# Side-chain swaps in a nanobody against the Sigma D regulator

The target is the Sigma D regulator from Oceanospirillales: MLEKCNSAKERWGGVHKMIDGWLNERQQLIVQFCNLTASRPLDPDAAPLAEQLQGFCQVMMDYCSAGHFEIYEQLVAEAREFDDGGVEYASAVVPKLDALTGKCVDFNDRYDGSCTLEQLGKLPADLSLLGEILEERFQLEDQLIERLHTIHRETVTD

The starting nanobody, numbered sequentially, is: QVQLQESGGGLVAAGGSLRLSCAASGNSISKYIIGWYRQAPGKERELVASIFRSGRINYADSVKGRFTISRDNAKNTVYLAMASLKPEDTAVYYCAALGKTYYDRPPSDPSTYDYWGQGTQVTVSS

Predicted structure:
């Protein structure tokens, strides 16, 4: 009884720290996204647009990769341990997240290197579409975290 | 293009501490995911710790609570502070950098990293 309780608390806390780091990375991604959509940078020493765009793409791909290879696996493992329907919930949501990742990859492939002036001319429209993709992604991720992880807080912290 | 050089390895008694350094040149270290890997004789390279462009950090379970990774962009250097060292930590420690992340390859797999240092030996005596 006490050993299982302590072990579950330790595992929950480890996953929680991982999620916190991932969500902090999401905040940085959102800030970079907003900077790309602004007409002028807020910081007069800000990097040129091409450099900002490359950096954004790199953080976006880091974020998507962490979801795919780290976060979703840990959430499913936690859900399996608690055996409360979370694994079935994840099986419905993760494919939707995979599809959204494909759209993020498409954006990355267009903008993570040198761009022609023609391609840069399409950037405002492409950012608008990407913003919708990211918003949907973040909503699904938040629902996944709540359903598979956050609901267990009372069980392990009490 | 980035070049990496590890330093700070050596012989230390069990329970001791070391700090490894990974100095970068040719490009800013902040543009890369930086991983510390280790390889014991006859073993595969394994991820020890990584620091992402955002500052997000991962540790292998075997070193959590004992090792700390950090980045100093002004010195263009990543550090691995190792405490409570065990004989099992004996290995060659490598610094590696990943410039482009692809969603089809995990950053924990050493084959994903494009740039590698020469390695620094850490030996922990019993």
């Amino acid at each position: 009884m006490l050993e299982k309780c302590n072990s579950a608390k330790e595992r929950w806390g480890g996953v929680h720290k991982m999620i916190d780091g991932w969500l902090n990375e999401r905040q940085q991604l959102i800030v970079q996204f907003c900077n790309l959509t602004a007409s002028r940078p807020l910081d007069p020493d800000a990097a040129p647009l091409a450099e900002q765009l490359q950096g954004f793409c790199q953080v976006m791909m880091d974020y998507c990769s962490a979801g795919h290879f780290e976060i979703y696996e840990q959430l499913v493992a936690e859900a399996r341990e608690f055996d409360d329907g979370g694994v079935e919930y994840a099986s419905a949501v993760v494919p939707k997240l995979d599809a959204l990742t494909g759209k993020c990859v498409d954006f990355n492939d267009r903008y993570d290197g040198s761009c022609t002036l023609e391609q840069l001319g399409k950037l405002p429209a492409d950012l608008s579409l990407l913003g919708e993709i990211l918003e949907e992604r973040f909503q699904l991720e938040d629902q996944l975290i709540e359903r598979l992880h956050t609901i267990h807080r009372e069980t392990v912290t009490d | 293009q980035v070049q990496l050089q590890e330093s700070g390895g050596g012989l230390v008694a069990a329970g001791g501490s070391l700090r490894l350094s990974c100095a970068a040149s040719g490009n800013s270290i902040s543009k890369y995911i930086i991983g510390w890997y280790r390889q014991a004789p006859g073993k595969e390279r394994e991820l020890v710790a990584s620091i992402f462009r955002s500052g997000r950090i991962n540790y292998a379970d075997s070193v959590k609570g004992r090792f700390t990774i950090s980045r100093d962009n002004a010195k263009n250097t990543v550090y691995l502070a190792m405490a409570s060292l065990k004989p099992e930590d004996t290995a060659v420690y490598y610094c590696a950098a990943l410039g482009k992340t692809y969603y089809d390859r995990p950053p924990s797999d050493p084959s994903t990293y494009d740039y590698w240092g020469q390695g620094t030996q850490v030996t922990v005596s019993s």

All structures and binding effects here are computed by a model, not measured.

## R56→W

What happens when tryptophan replaces R56 in the binder's CDR2? The model predicts a large loss. The arginine packs against target G21 and E25, forms salt bridges with E25 and E70, and hydrogen-bonds to the backbone of D62. Neutral tryptophan cannot pair with those acids, which may be why the variant has no reliable placement. The starting design remains the template for further swaps.

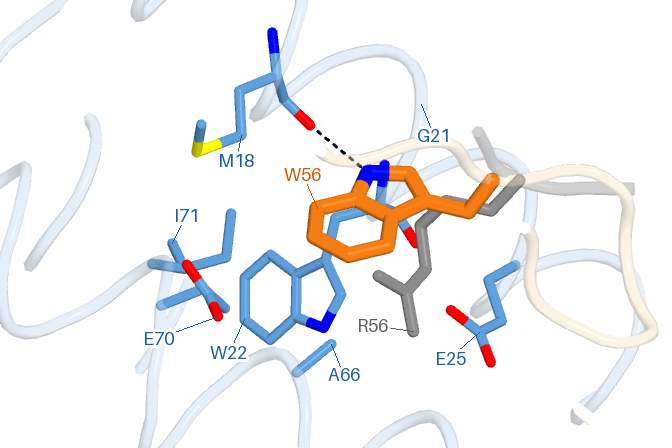
R56→W, with the old side chain gray, the new one orange, and target residues including E25 and E70 blue. The close-ups each come from a single predicted structure, whose polar contacts are dashed; the discussion ignores those that don't recur across predictions.

## N58→D

How does aspartate fare at binder N58, also in CDR2? It scores far below the template. Asparagine hydrogen-bonds to target E70, whereas aspartate puts a negative charge beside that glutamate. The shape hardly changes, so repulsion is the likely cause.

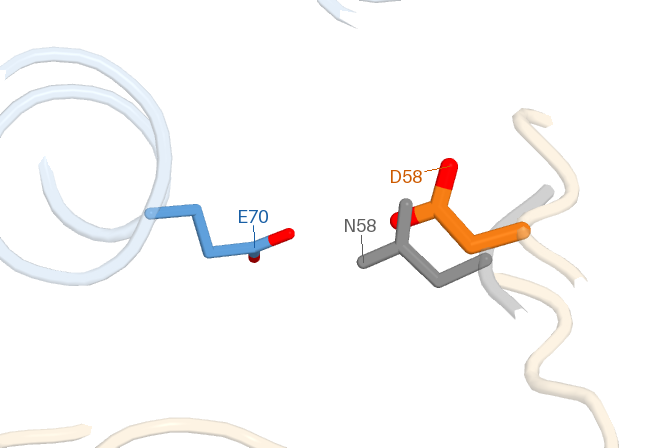
N58→D beside target E70.

## R53→K

Can lysine stand in for the binder's R53? The swap is predicted to diminish binding sharply. This CDR2 arginine lies against target Q58 and forms a salt bridge with D62, but with lysine the model cannot settle on an arrangement. Positive charge alone seems insufficient: arginine's reach and flat, hydrogen-bonding guanidinium group may matter too.

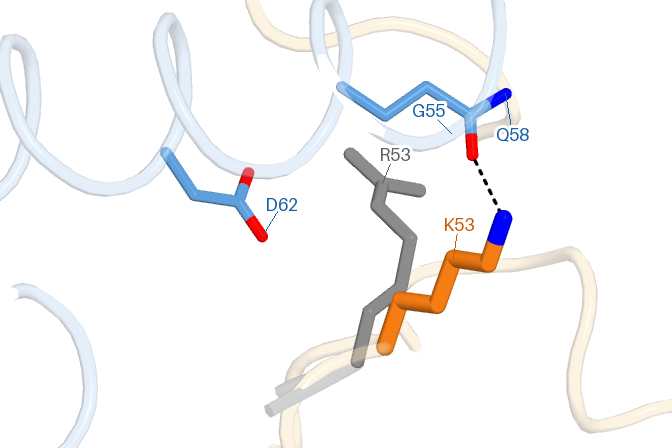
R53→K near target Q58 and D62.

## R53→G

What about glycine at the same position? By the model, this variant is much less likely to bind, and its placement is uncertain. With no side chain, it presumably forfeits both the packing on target Q58 and the pairing with D62.

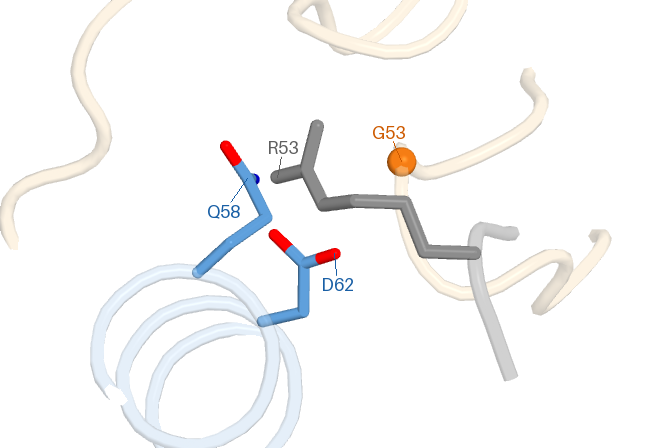
R53→G with target Q58 and D62.

## G99→Q

What does glutamine do in place of G99, in the binder's CDR3? It brings a predicted gain. Both residues only graze target Q58, so their own contacts do not explain it. Nearby, binder T101 now packs against target D62, hinting at a better-seated loop. This variant becomes the template.

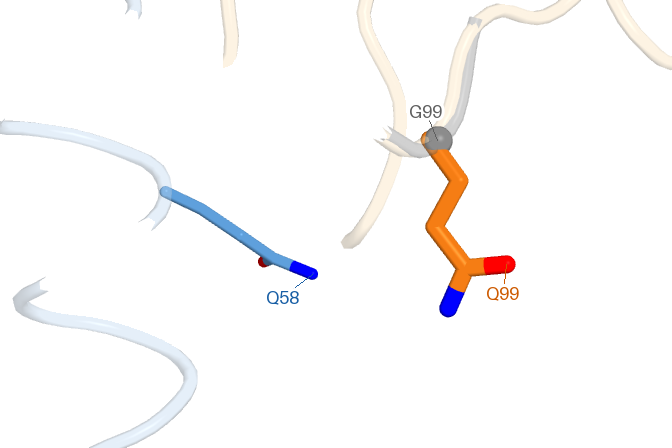
G99→Q near target Q58.

## R56→V

How does valine do at binder position 56? It is predicted to destabilize the complex severely, and no trustworthy pose emerges. Arginine spans target E25 and E70, which short, nonpolar valine cannot do. Since large and small replacements both fare badly, the missing salt bridges look more important than size.

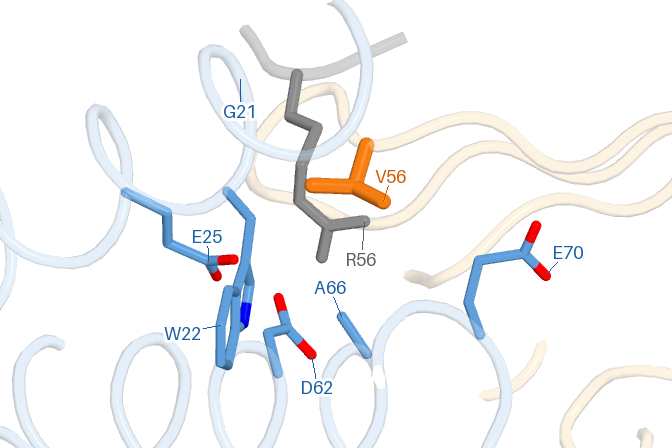
R56→V with target G21, E25, D62 and E70.

## T101→Y

What follows when CDR3's T101 becomes tyrosine? A large predicted loss. Threonine nestles against target M61 and D62 and hydrogen-bonds to D62. Tyrosine still touches D62, reaches S65 and F69, and bonds to E70, but gives up M61 and the D62 hydrogen bond. The new contacts apparently cannot replace the compact original fit.

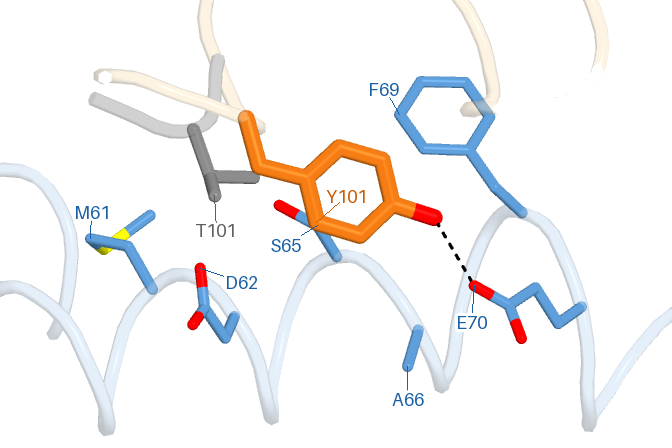
T101→Y among target M61, D62, S65, F69 and E70.

## I34→V

Does shortening I34 in the binder's CDR1 matter? The variant scores about level with the template. Neither residue touches the target consistently, and although binder T101 loses its packing on target D62, the prediction hardly moves. I34 stays.

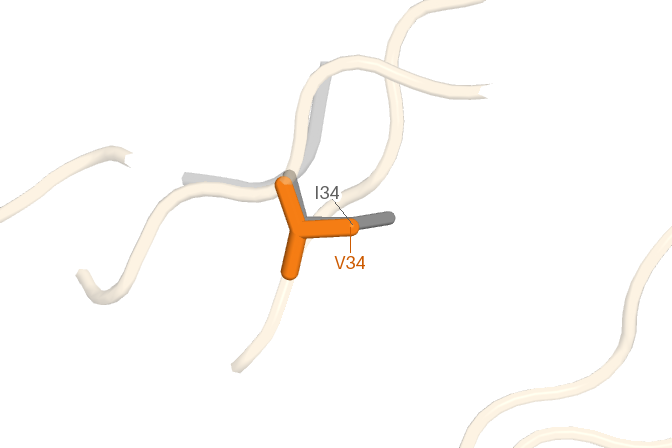
I34→V, with no target residue close enough to draw.

## R53→Q

How does glutamine serve at binder position 53? It scores far below the template, with no dependable binding geometry. Its amide can donate hydrogen bonds, but it is shorter than arginine and uncharged, so it cannot reproduce the salt bridge to target D62.

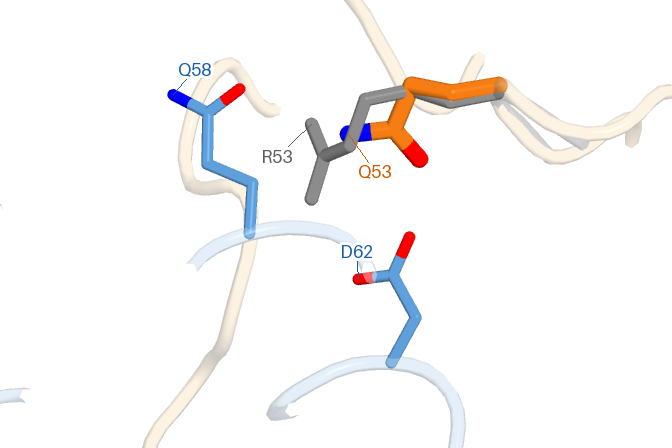
R53→Q, laid onto the earlier design's pose, with target Q58 and D62.

## R53→E

And if the charge at binder R53 is reversed? Predicted binding falls steeply, and the model is again unsure where the nanobody sits. Glutamate would face target D62 with a like charge, though the other swaps here suggest that losing arginine is damaging enough.

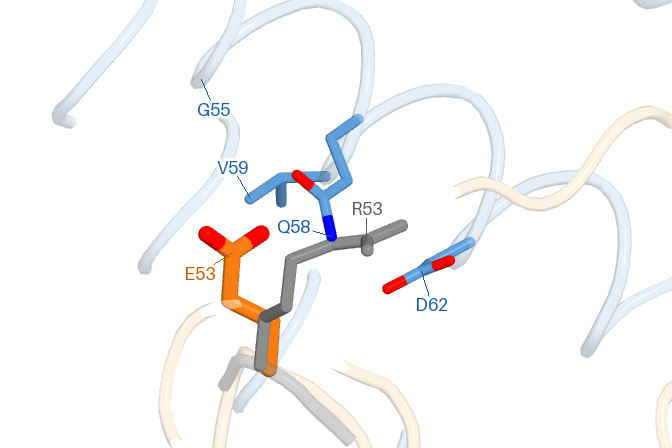
R53→E near target Q58, V59 and D62.

## S54→H

What is the effect of histidine at S54 in the binder's CDR2? The model makes binding much less likely. Serine touches and hydrogen-bonds to target E25, while its backbone bonds to Q28. Histidine instead lies against Q28 and V59 and bonds to Q32. The ring may be too bulky for serine's place.

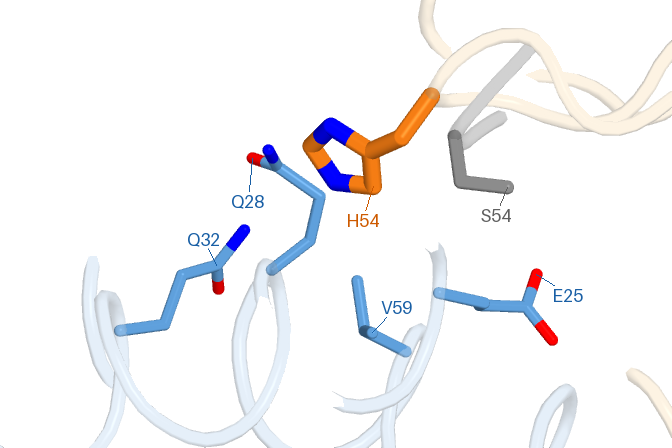
S54→H among target E25, Q28, Q32 and V59.

## S54→A

What about alanine there? Predicted binding is essentially unchanged. Alanine rests against target Q28 and makes neither of serine's hydrogen bonds. Those bonds therefore seem dispensable, which points to bulk as histidine's problem. The template keeps serine.

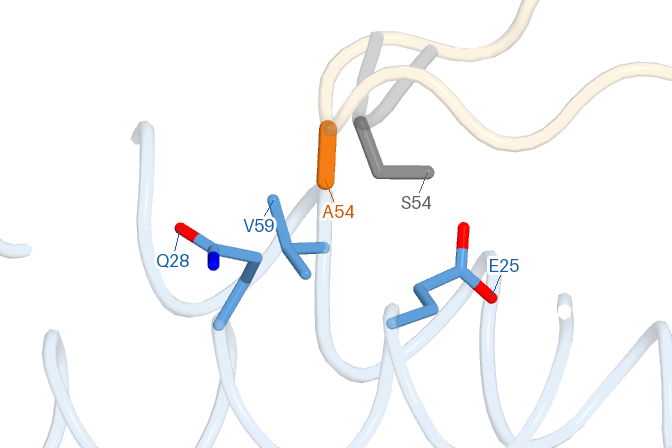
S54→A with target E25, Q28 and V59.

## P107→R

How does arginine perform at P107 in the binder's CDR3? It is predicted to destabilize the complex greatly. Proline only brushes target S65, F69 and E70. Arginine gains a hydrogen bond to S65, while binder T101 stops packing on target D62. That packing also disappears with I34→V, at no evident cost, so the contacts leave this result unexplained. Proline's rigid ring may help shape the loop.

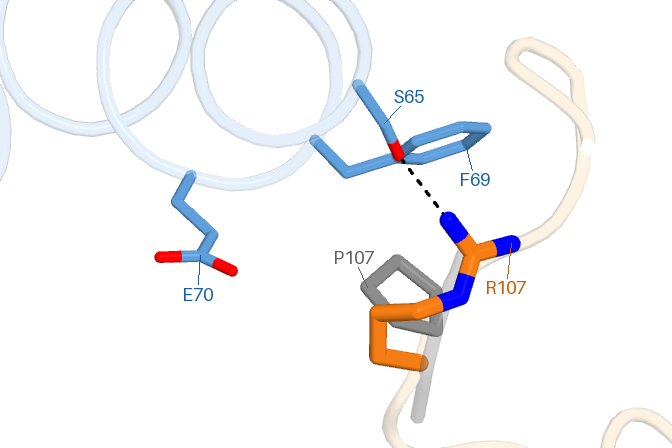
P107→R near target S65, F69 and E70.

## I33→V

What comes of trimming the binder's I33, in CDR1, to valine? The swap is predicted to boost binding. Isoleucine presses on target D62, valine scarcely reaches it, and binder Y103 gains a hydrogen bond to target H68. Less hydrocarbon against the acid may let the loops settle more comfortably. This variant, which retains Q99, becomes the template.

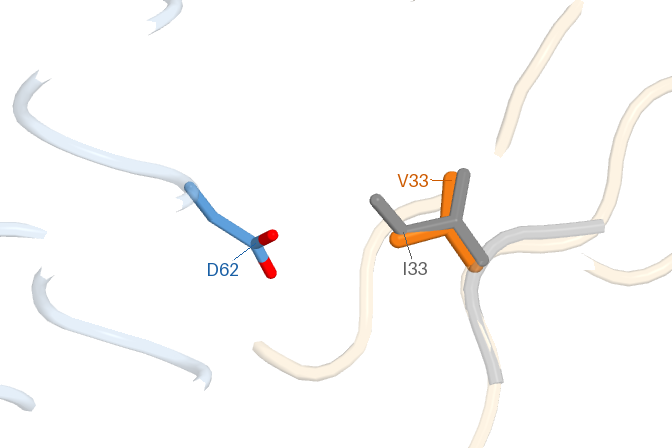
I33→V beside target D62.

## P106→Y

What changes with tyrosine at P106 in the binder's CDR3? Very little, by the model. Both residues pack against target F69, so either ring seems to supply a suitable nonpolar surface. P106 is retained.

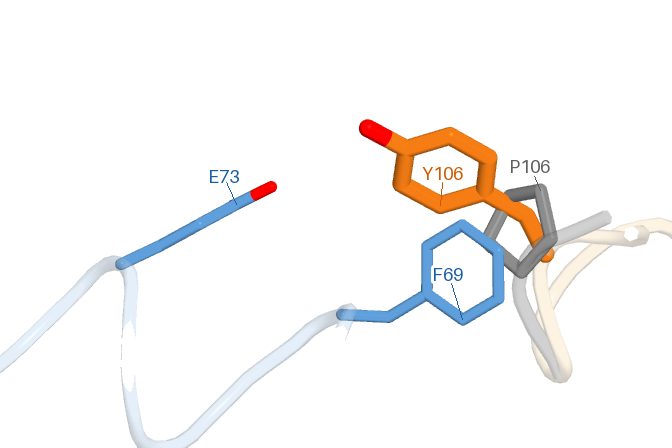
P106→Y with target F69 and E73.

## R53→Y

Can tyrosine take over from binder R53? The result is a large predicted loss. It packs on target V59 in place of arginine's contacts with Q58 and D62. Binder R56 also loses its bond to the D62 backbone, and binder Y103 its bond to target H68, suggesting that R53 helps position the wider interface.

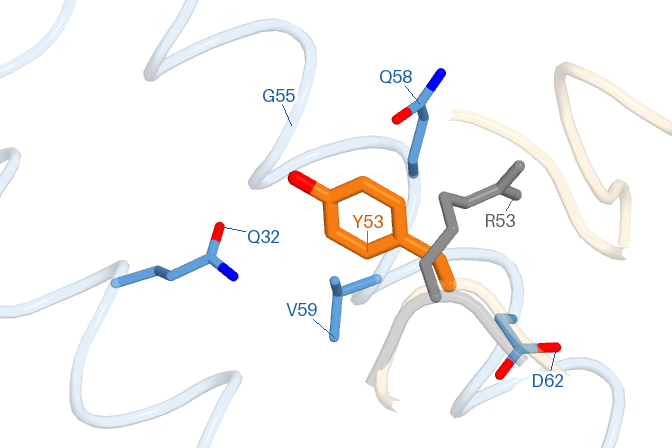
R53→Y near target Q58, V59 and D62.

## What the target wants

The best design carries I33→V/G99→Q and scores far above the starting nanobody, with a confidently modelled interface. Its sequence is: QVQLQESGGGLVAAGGSLRLSCAASGNSISKYVIGWYRQAPGKERELVASIFRSGRINYADSVKGRFTISRDNAKNTVYLAMASLKPEDTAVYYCAALQKTYYDRPPSDPSTYDYWGQGTQVTVSS

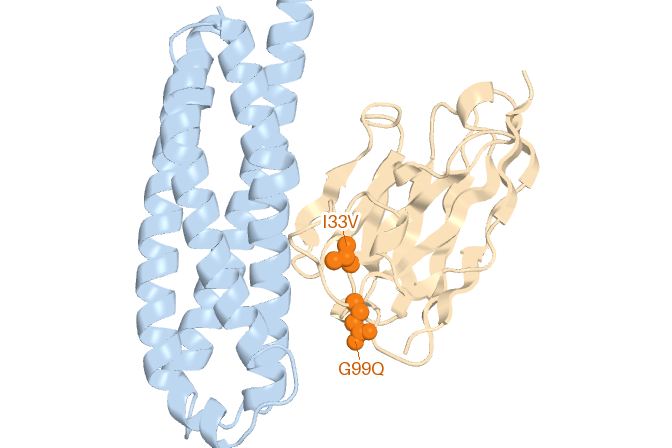
The final complex, with the target pale blue, the binder pale orange, and side chains that differ from the start as orange spheres.

The predictions favor a binder that answers the acids on the target's helices. In CDR2, that means arginine at 53 for target D62, arginine at 56 for E25 and E70, and neutral asparagine at 58 to bond with E70. Position 54 suits a small residue, serine or alanine.

In CDR3, they favor compact threonine at 101 against target M61 and D62, with proline at 107 and either proline or tyrosine at 106 against F69. Valine at 33 and glutamine at 99 appear to help indirectly. Binder F52 on target D62, K100 paired with D112, and Y103 among H68, D98, T101 and V105 complete the modelled interface, though none of the three is varied here.

The predictions argue against replacing either CDR2 arginine, even with lysine at 53, placing an acid beside target E70, or adding bulk at binder positions 54, 101 and 107.